# Reading the interface between a minibinder and Rrg1

The binder covers a patch where a helix, a short loop and neighbouring strands meet on the glucose-inducible SAM-dependent methyltransferase Rrg1 from Chaetothyriales. Nonpolar and charged side chains lie side by side on this surface.

Target sequence, possibly one domain of the protein: MLRHFSIPCGRDARLCLNIAEPALRAQGLSLQTWASSFVLASLLHKLSIDLSSPASIPVLELGAGTGLVGLTAAALWKSPVILTDLPPIVPGLASNIKLNAATVKAIVECGSLDWSNPETLTLQGGTLYHTEKDKARVILAADTVYSEEHPELLSKAILRWLAPGPSSRVILTYPMRVAYLDQIRELWQLLEKGGLEALHEGREQADLDAWDDEGLCEWSVWRWQQNSTHTEQRHTET

Starting binder, 76 residues long: MKFNSTMRMYMRMTEDEREVVDEVYERAVNGEDWEVDEEVFRIYARALGVDTDDPEFSREELIEEISEYIEQVSRK

Here is the predicted structure of the unmutated complex.
């Protein structure tokens, strides 16, 4: 199950990544690369991101799956990236990091982060990160909201791991299907309630000939609200 | 007229407005007859912030965009 991806990276240039998709479906896990993951990977070269403000984790991917998006970010942004998912997924992420080492020069690591216990990130080598002292500048999540519990779990993980400051970003993609509209709406509400605001958004039609999970994909880029308690003291007088 | 953000549009709808459009979505998913009637059209136009007094505005183009969106989100 080896797939070859050609990712746009500007001016007709392409980034080529090889992704092994392990057969874990018997355990009820979906480990294939989804259309929304390819949409996000293909969008990253167009985004303006600022990684100049230090954070323990420059780029964190939540629900990384096969790691396509985070590997793309590492290559394009030339930045360290940590890919996270549930423990059964992590060995496949490690394989895909190794598979692309000749192409992706930045440091990419992988580990486990369970959104139901979101305070700890455990790297494959055993190193621990904890939200009490470790934060991410940019968070990526592609196609991570497809059940009733995901909006609350994902929003909590995002809000706990995202570093304070005006340069922090969350970048999301999701398939726009009737079955998911309520969950995506709930995610938006929870992110806004937690002090984030959507800065940019758009839609992309997935290629019908290339993808099993065809349809409309949407993406959004989030930042801390300017008057958020997570950035700076509000400059207002009442 | 092109949708840039359909989730932001959906967030701008009231709870009553979402109930109306959700019924249309359910019919579309189930393969039942549906249409963009006057009520559905007004909900979308308001949620998108469309200026219907703009001389370049086309009601027919917006109805086509709404219909295409409903078909796209109703796929399995």
């Amino acid at each position: 199950m080896l797939r070859h991806f050609s990712i746009p990276c500007g001016r007709d240039a392409r980034l080529c990544l090889n992704i092994a998709e392990p057969a874990l479906r018997a355990q009820g896990l979906s480990l294939q690369t989804w259309a929304s993951s390819f949409v996000l990977a293909s969008l990253l070269h167009k985004l303006s991101i600022d990684l100049s403000s230090p954070a323990s984790i420059p780029v964190l991917e939540l629900g990384a799956g096969t790691g396509l998006v985070g590997l793309t970010a590492a290559a394009l942004w030339k930045s360290p990236v940590i890919l996270t998912d549930l423990p059964p997924i992590v060995p496949g992420l490690a394989s895909n990091i190794k598979l692309n080492a000749a192409t992706v020069k930045a440091i990419v690591e992988c580990g486990s982060l369970d959104w139901s216990n979101p305070e700890t990130l455990t790297l494959q080598g055993g190193t621990l990160y904890h939200t009490e002292k470790d934060k991410a500048r940019v968070i990526l999540a592609a196609d991570t909201v497809y059940s009733e519990e995901h909006p609350e779990l994902l929003s909590k993980a995002i809000l706990r791991w995202l570093a304070p400051g005006p340069s922090s970003r969350v970048i999301l993609t999701y398939p726009m299907r009737v079955a998911y509209l309520d969950q995506i709406r709930e995610l938006w509400q929870l992110l806004e309630k937690g002090g984030l605001e959507a800065l940019h958004e758009g839609r992309e039609q997935a290629d019908l000939d290339a993808w099993d999970d065809e349809g409309l994909c949407e993406w959004s880029v989030w930042r801390w609200q300017q008057n958020s308690t997570h950035t700076e003291q509000r400059h207002t007088e009442t | 007229m092109k949708f840039n953000s359909t989730m932001r549009m959906y967030m701008r709808m009231t709870e009553d407005e979402r109930e109306v459009v959700d019924e249309v979505y359910e019919r579309a998913v189930n393969g039942e007859d549906w249409e963009v009637d006057e009520e559905v059209f007004r909900i979308y136009a308001r949620a998108l912030g469309v200026d219907t007094d703009d001389p370049e505005f086309s009601r027919e183009e917006l109805i086509e965009e709404i219909s295409e969106y409903i078909e796209q989100v109703s796929r399995k």

The target's helix supplies V178, L181, D182, I184, R185, W188 and Q189, its loop M176 and R177, and its strands A198 to R203, L216 and E218. Every structure and binding verdict here comes from computation rather than experiment. Each variant is built on the best design so far and compared with it.

## Along the target's helix

Binder V73, in helix 4, rests against target M176 and V178 and forms a backbone hydrogen bond with V178. What does V73I do?

The change is predicted to be advantageous and is carried forward. I73 keeps the same partners and hydrogen bond, so its extra carbon probably fills this nonpolar spot more fully.

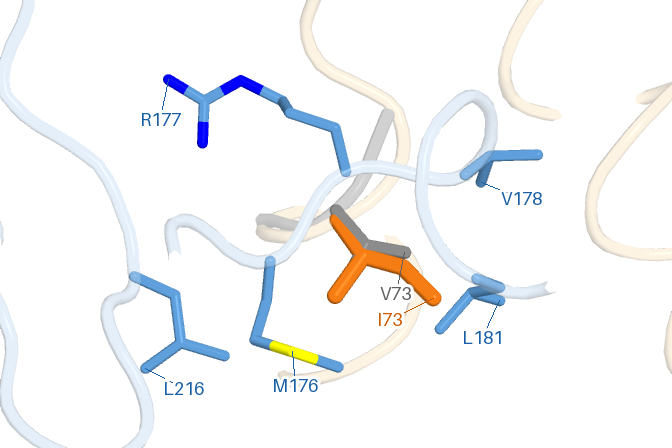
V73I near target M176, R177 and V178, with the old side chain gray, the new one orange and target residues blue. These views use one predicted model apiece and draw its polar contacts as dashes; the text follows the consensus of the predictions, so the two can differ.

Binder F3 hydrogen-bonds through its backbone to target R203, while Y25, in helix 2, covers target V178 and L181. How do F3N and Y25I fare together?

The pair is predicted to be severely damaging. N3 finds no lasting partner, I25 only grazes V178, and binder I73 loses its backbone bond to V178. A short, branched residue may be unable to reach as the ring does, though either change could be responsible.

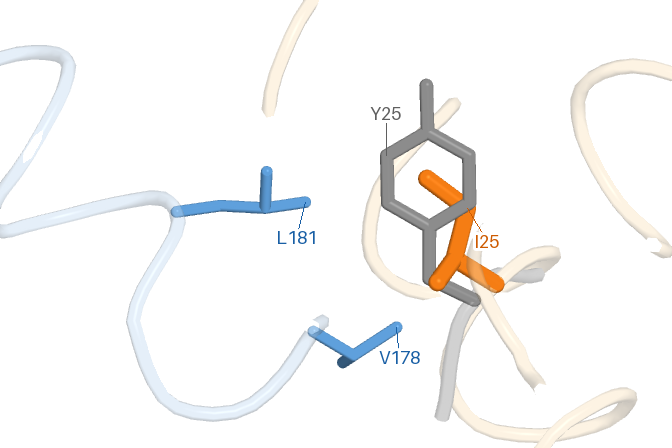
Y25I beside target V178 and L181.

In binder helix 1, M11 lies against target R185, W188 and Q189. What follows from M11R?

This variant is predicted to be damaging. R11 forms a salt bridge with target E192, and binder D22 gains one with target R185, but the methionine's packing disappears. Exposed charge pairs apparently do not repay that loss.

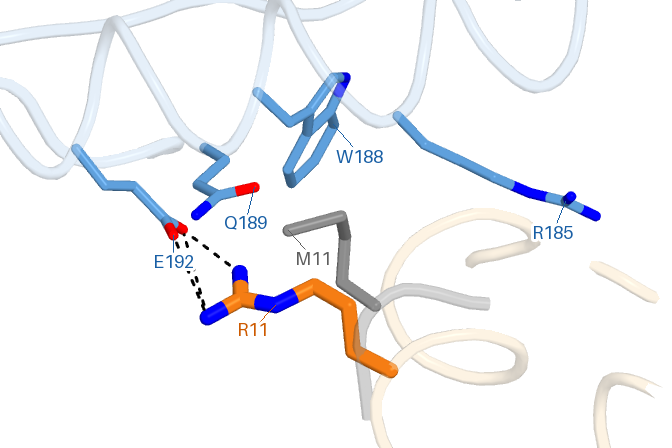
M11R among target R185, W188, Q189 and E192.

Binder Q72 hydrogen-bonds to target Q205 and touches L216, while its neighbour I73 sits on target M176 and V178. What happens with Q72F and I73E?

Together they are predicted to be highly damaging. No reliable binding arrangement emerges, so new contacts cannot be read. Placing a carboxylate against nonpolar side chains is a plausible cause, but Q72F may contribute.

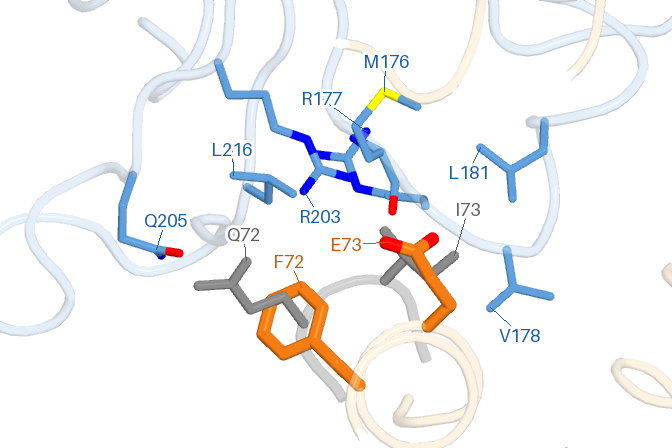
I73E and Q72F with target M176, V178, Q205 and L216.

Binder F3 still meets target R203, and Y25 still covers target V178 and L181. How about F3M with Y25R?

The combination is predicted to be severely damaging, and the binder cannot be placed with confidence. Charged arginine probably suits the valine and leucine patch poorly, although its effect cannot be separated from that of F3M.

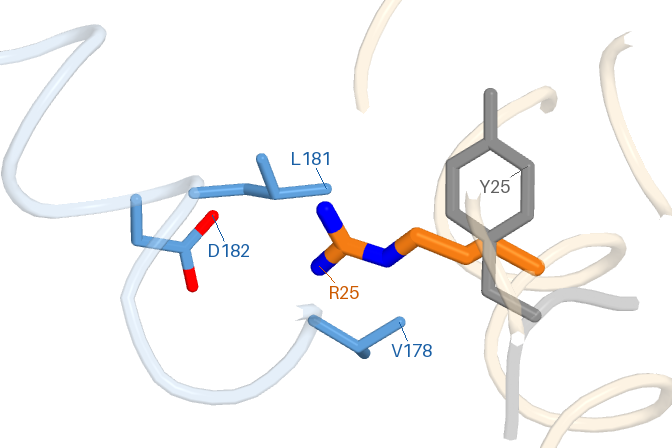
Y25R near target V178, L181 and D182.

## The strands and the surface around target W188

Binder Y69, in helix 4, leans on target L216, and R75, in the binder's tail, brushes target R177 and Q205. What is the effect of Y69L and R75N?

They are predicted to be tolerated, ranking about level with the best design so far, which stays unchanged. L69 only skims target R203, and N75 skims R177. Binder Q72 gains a hydrogen bond to R203 as F3 loses its own, so gains and losses may cancel.

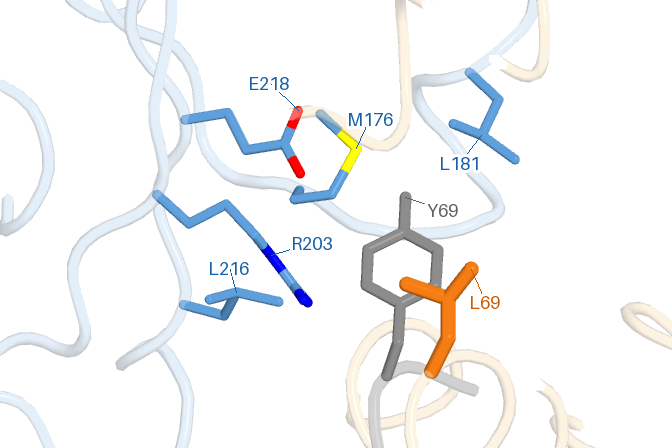
Y69L with target M176, R203, L216 and E218.

Binder R8, in helix 1, lies against target W188 and E201, forms a salt bridge with E201 and hydrogen-bonds to the A198 backbone. What if R8V accompanies Y25F, which alters the ring over target V178 and L181?

The result is predicted to be damaging. F25 retains the tyrosine's contacts. V8 still touches W188 and E201 and bonds to E201 through its backbone, but the salt bridge and the A198 bond are gone. Losing arginine's polar tip seems the likelier cause.

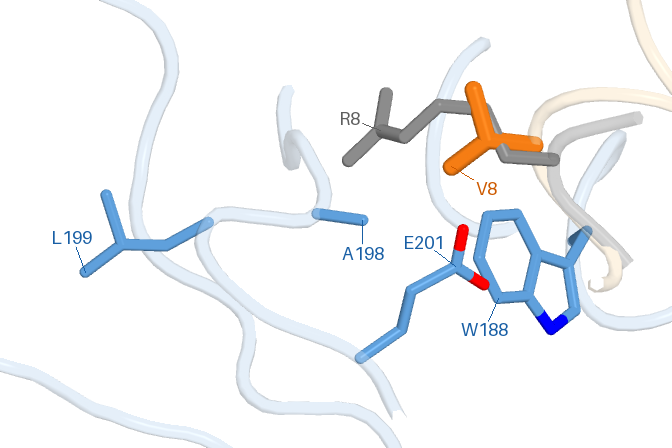
R8V beside target W188, A198, L199 and E201.

With binder R8 linked to target E201 and A198, and Y25 over target V178 and L181, how do R8M and Y25I compare?

This pairing is predicted to be strongly damaging. M8 spreads over target W188 and the strand from A198 to E201 but cannot form a salt bridge. I25 leaves V178 and L181, making only faint contact with target R185. Wider packing seemingly cannot replace both the charge and the ring.

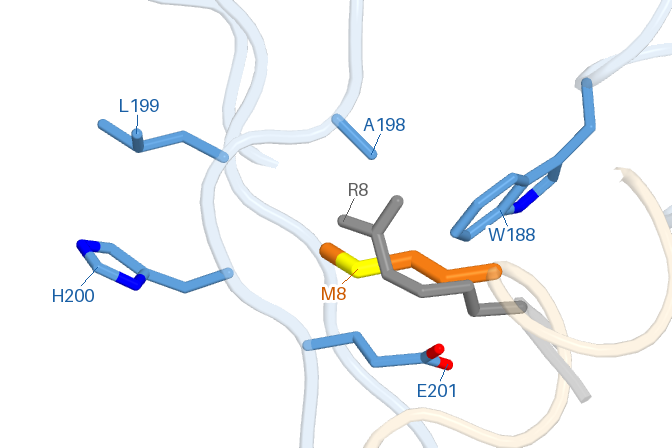
R8M with target W188 and the strand from A198 to E201.

Binder M7, in helix 1, nestles among target M176, I184, R185 and W188. What comes of M7W plus Y25I, which again removes the ring from target V178 and L181?

The variant is predicted to be severely damaging and yields no dependable model of the complex. Tryptophan may be too bulky for the methionine's niche, but Y25I also appears in other heavy losses and could account for this one.

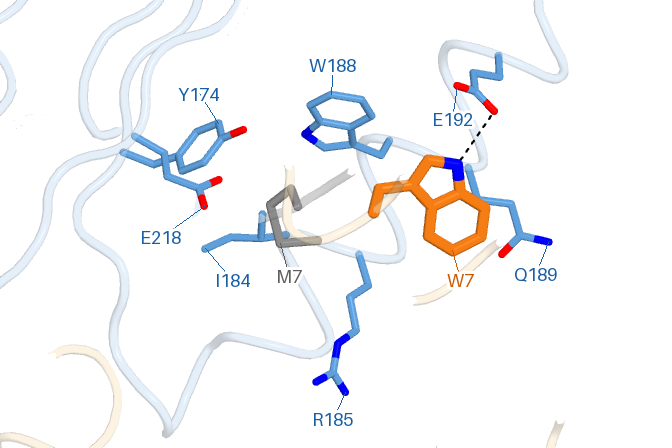
M7W among target Y174, I184, R185 and W188.

## Across target L181 and L216

Binder Y10, in helix 1, contacts target L181 and R185, and binder Y69 contacts target L216. Where do Y10L and Y69F lead?

They are predicted to be advantageous, and both join V73I in the best design so far. F69 stays on L216, while L10 lightly touches target M176, L181 and R185. The backbones of binder T6 and M7 gain hydrogen bonds to target E201. Helix 1 may settle better against the strand, though neither change can claim the credit alone.

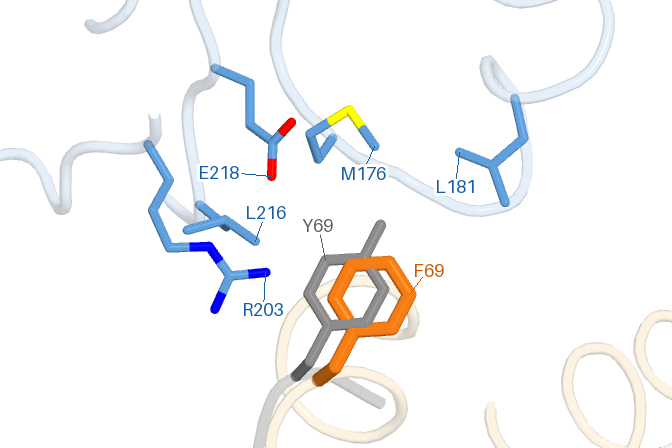
Y69F near target M176, L181, R203 and L216.

Binder Y25 lies over target V178 and L181, and binder Q72 now simply rests on target L216. What do Y25F and Q72L bring?

This pair is predicted to be advantageous and is also kept. F25 covers the same patch, while L72 only brushes target R203 and L216, and F69 loses its packing on L216. Binder R8 gains a hydrogen bond to the target's L199 backbone, and binder D22 a salt bridge with R185. The benefit may come from these indirect adjustments or from shedding polar groups beside nonpolar surface.

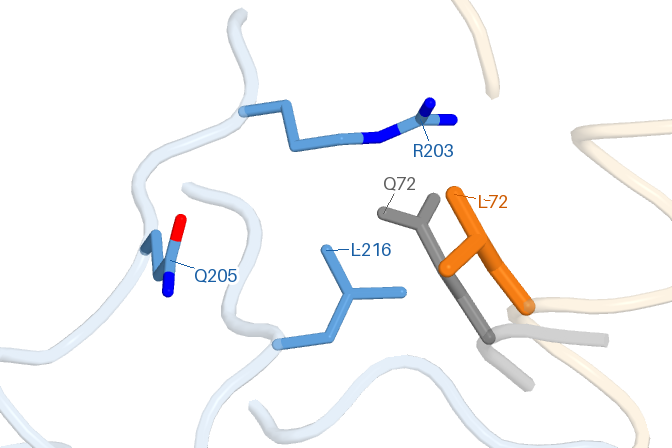
Q72L beside target R203, Q205 and L216.

## The binder's N-terminal segment

Binder F3 and F69 now each make only glancing contact with target R203. How does the design respond to F3E and F69W?

The changes are predicted to be highly damaging. E3 lies against target W219, and W69 grazes R203 and L216. Binder T6 and M7 lose their backbone bonds to target E201, suggesting that the binder shifts into a poorer position.

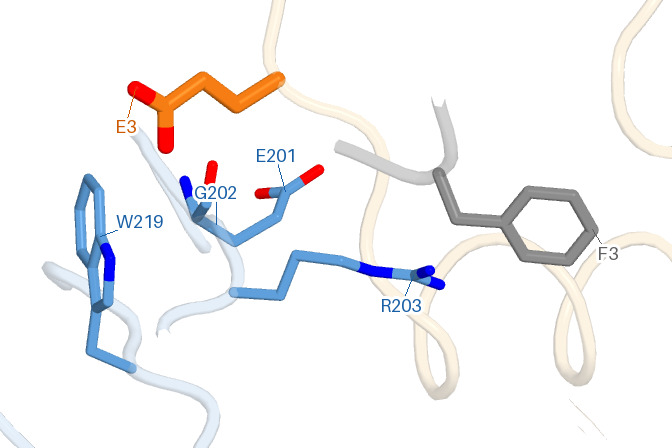
F3E near target E201, R203 and W219, with the old binder superimposed on the new pose.

Binder M1 has no stable target partner, whereas M7 fits among target M176, I184, R185 and W188 and bonds through its backbone to E201. What about M1L with M7I?

The outcome is predicted to be severely damaging. L1 remains unengaged and I7 keeps the same packing partners, but the backbone bonds from binder positions 6 and 7 to E201 vanish, as does the bond from binder R8 to target A198. Isoleucine branches close to the backbone and may displace helix 1, making M7I the likelier, though unproven, cause.

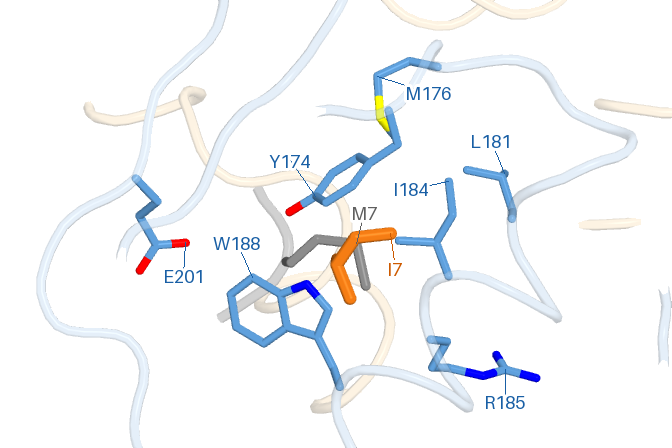
M7I among target M176, I184, R185, W188 and E201.

Binder F3 only skims target R203. What does adding a hydroxyl through F3Y do?

This single change is predicted to be damaging. Y3 holds no steady contact, and nearby bonds rearrange: binder T6 loses hydrogen bonds to target R203 and E218 and engages E201 differently. Position 3 may matter by influencing how the following residues sit.

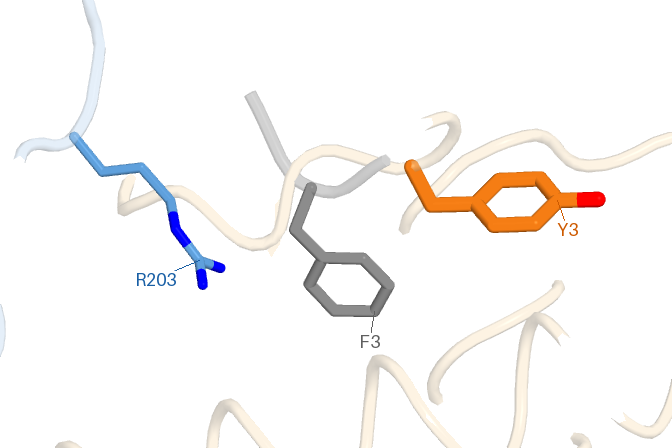
F3Y beside target R203.

## The rim at target V178

Binder V29, in helix 2, presses on target V178, which binder S74, in helix 4, just reaches. What results from V29L and S74A?

The pair is predicted to be damaging and is not kept. L29 and A74 meet V178 much as their predecessors do, so the contacts do not explain the result.

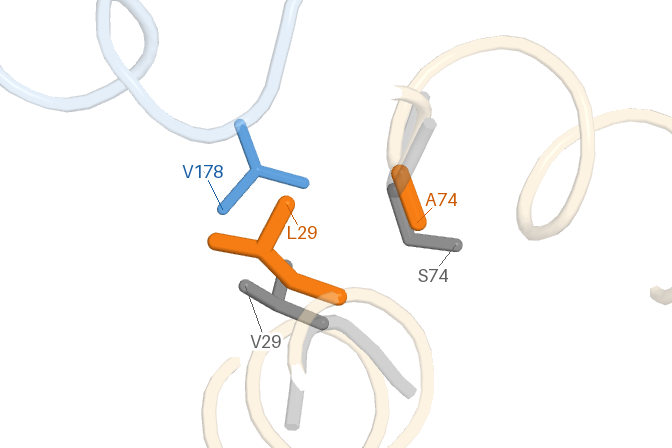
V29L and S74A around target V178.

## The whole interface

The overall best design carries Y10L, Y25F, Y69F, Q72L and V73I. It is predicted to be far better than the start, with a confidently modelled interface.

Its sequence: MKFNSTMRMLMRMTEDEREVVDEVFERAVNGEDWEVDEEVFRIYARALGVDTDDPEFSREELIEEISEFIELISRK

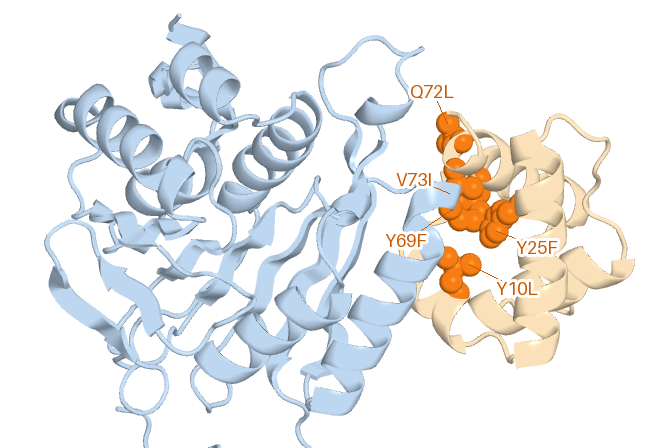
The final complex, with the target pale blue, the binder pale orange and side chains that differ from the start as orange spheres.

The predictions favor a binder whose helix 1 carries flexible methionines at positions 7 and 11 against target R185 and W188. They also favor arginine at position 8, pairing with target E201 and bonding to the A198 and L199 backbone, while the backbones of binder T6 and M7 hold E201.

Around target M176, V178 and L181, the preference is for nonpolar side chains: an aromatic ring at binder position 25, isoleucine at 73 and valine retained at 29. Phenylalanine fares best at position 3 despite its light contact. Leucines at 10 and 72 and phenylalanine at 69 belong to favorable pairs, though their separate contributions are unknown.

The predictions argue directly against arginine at binder position 11 and tyrosine at 3. Less certainly, because the changes come in pairs, they disfavor isoleucine or tryptophan at 7, removing the charge at 8, losing the ring at 25 and introducing a charge at 73.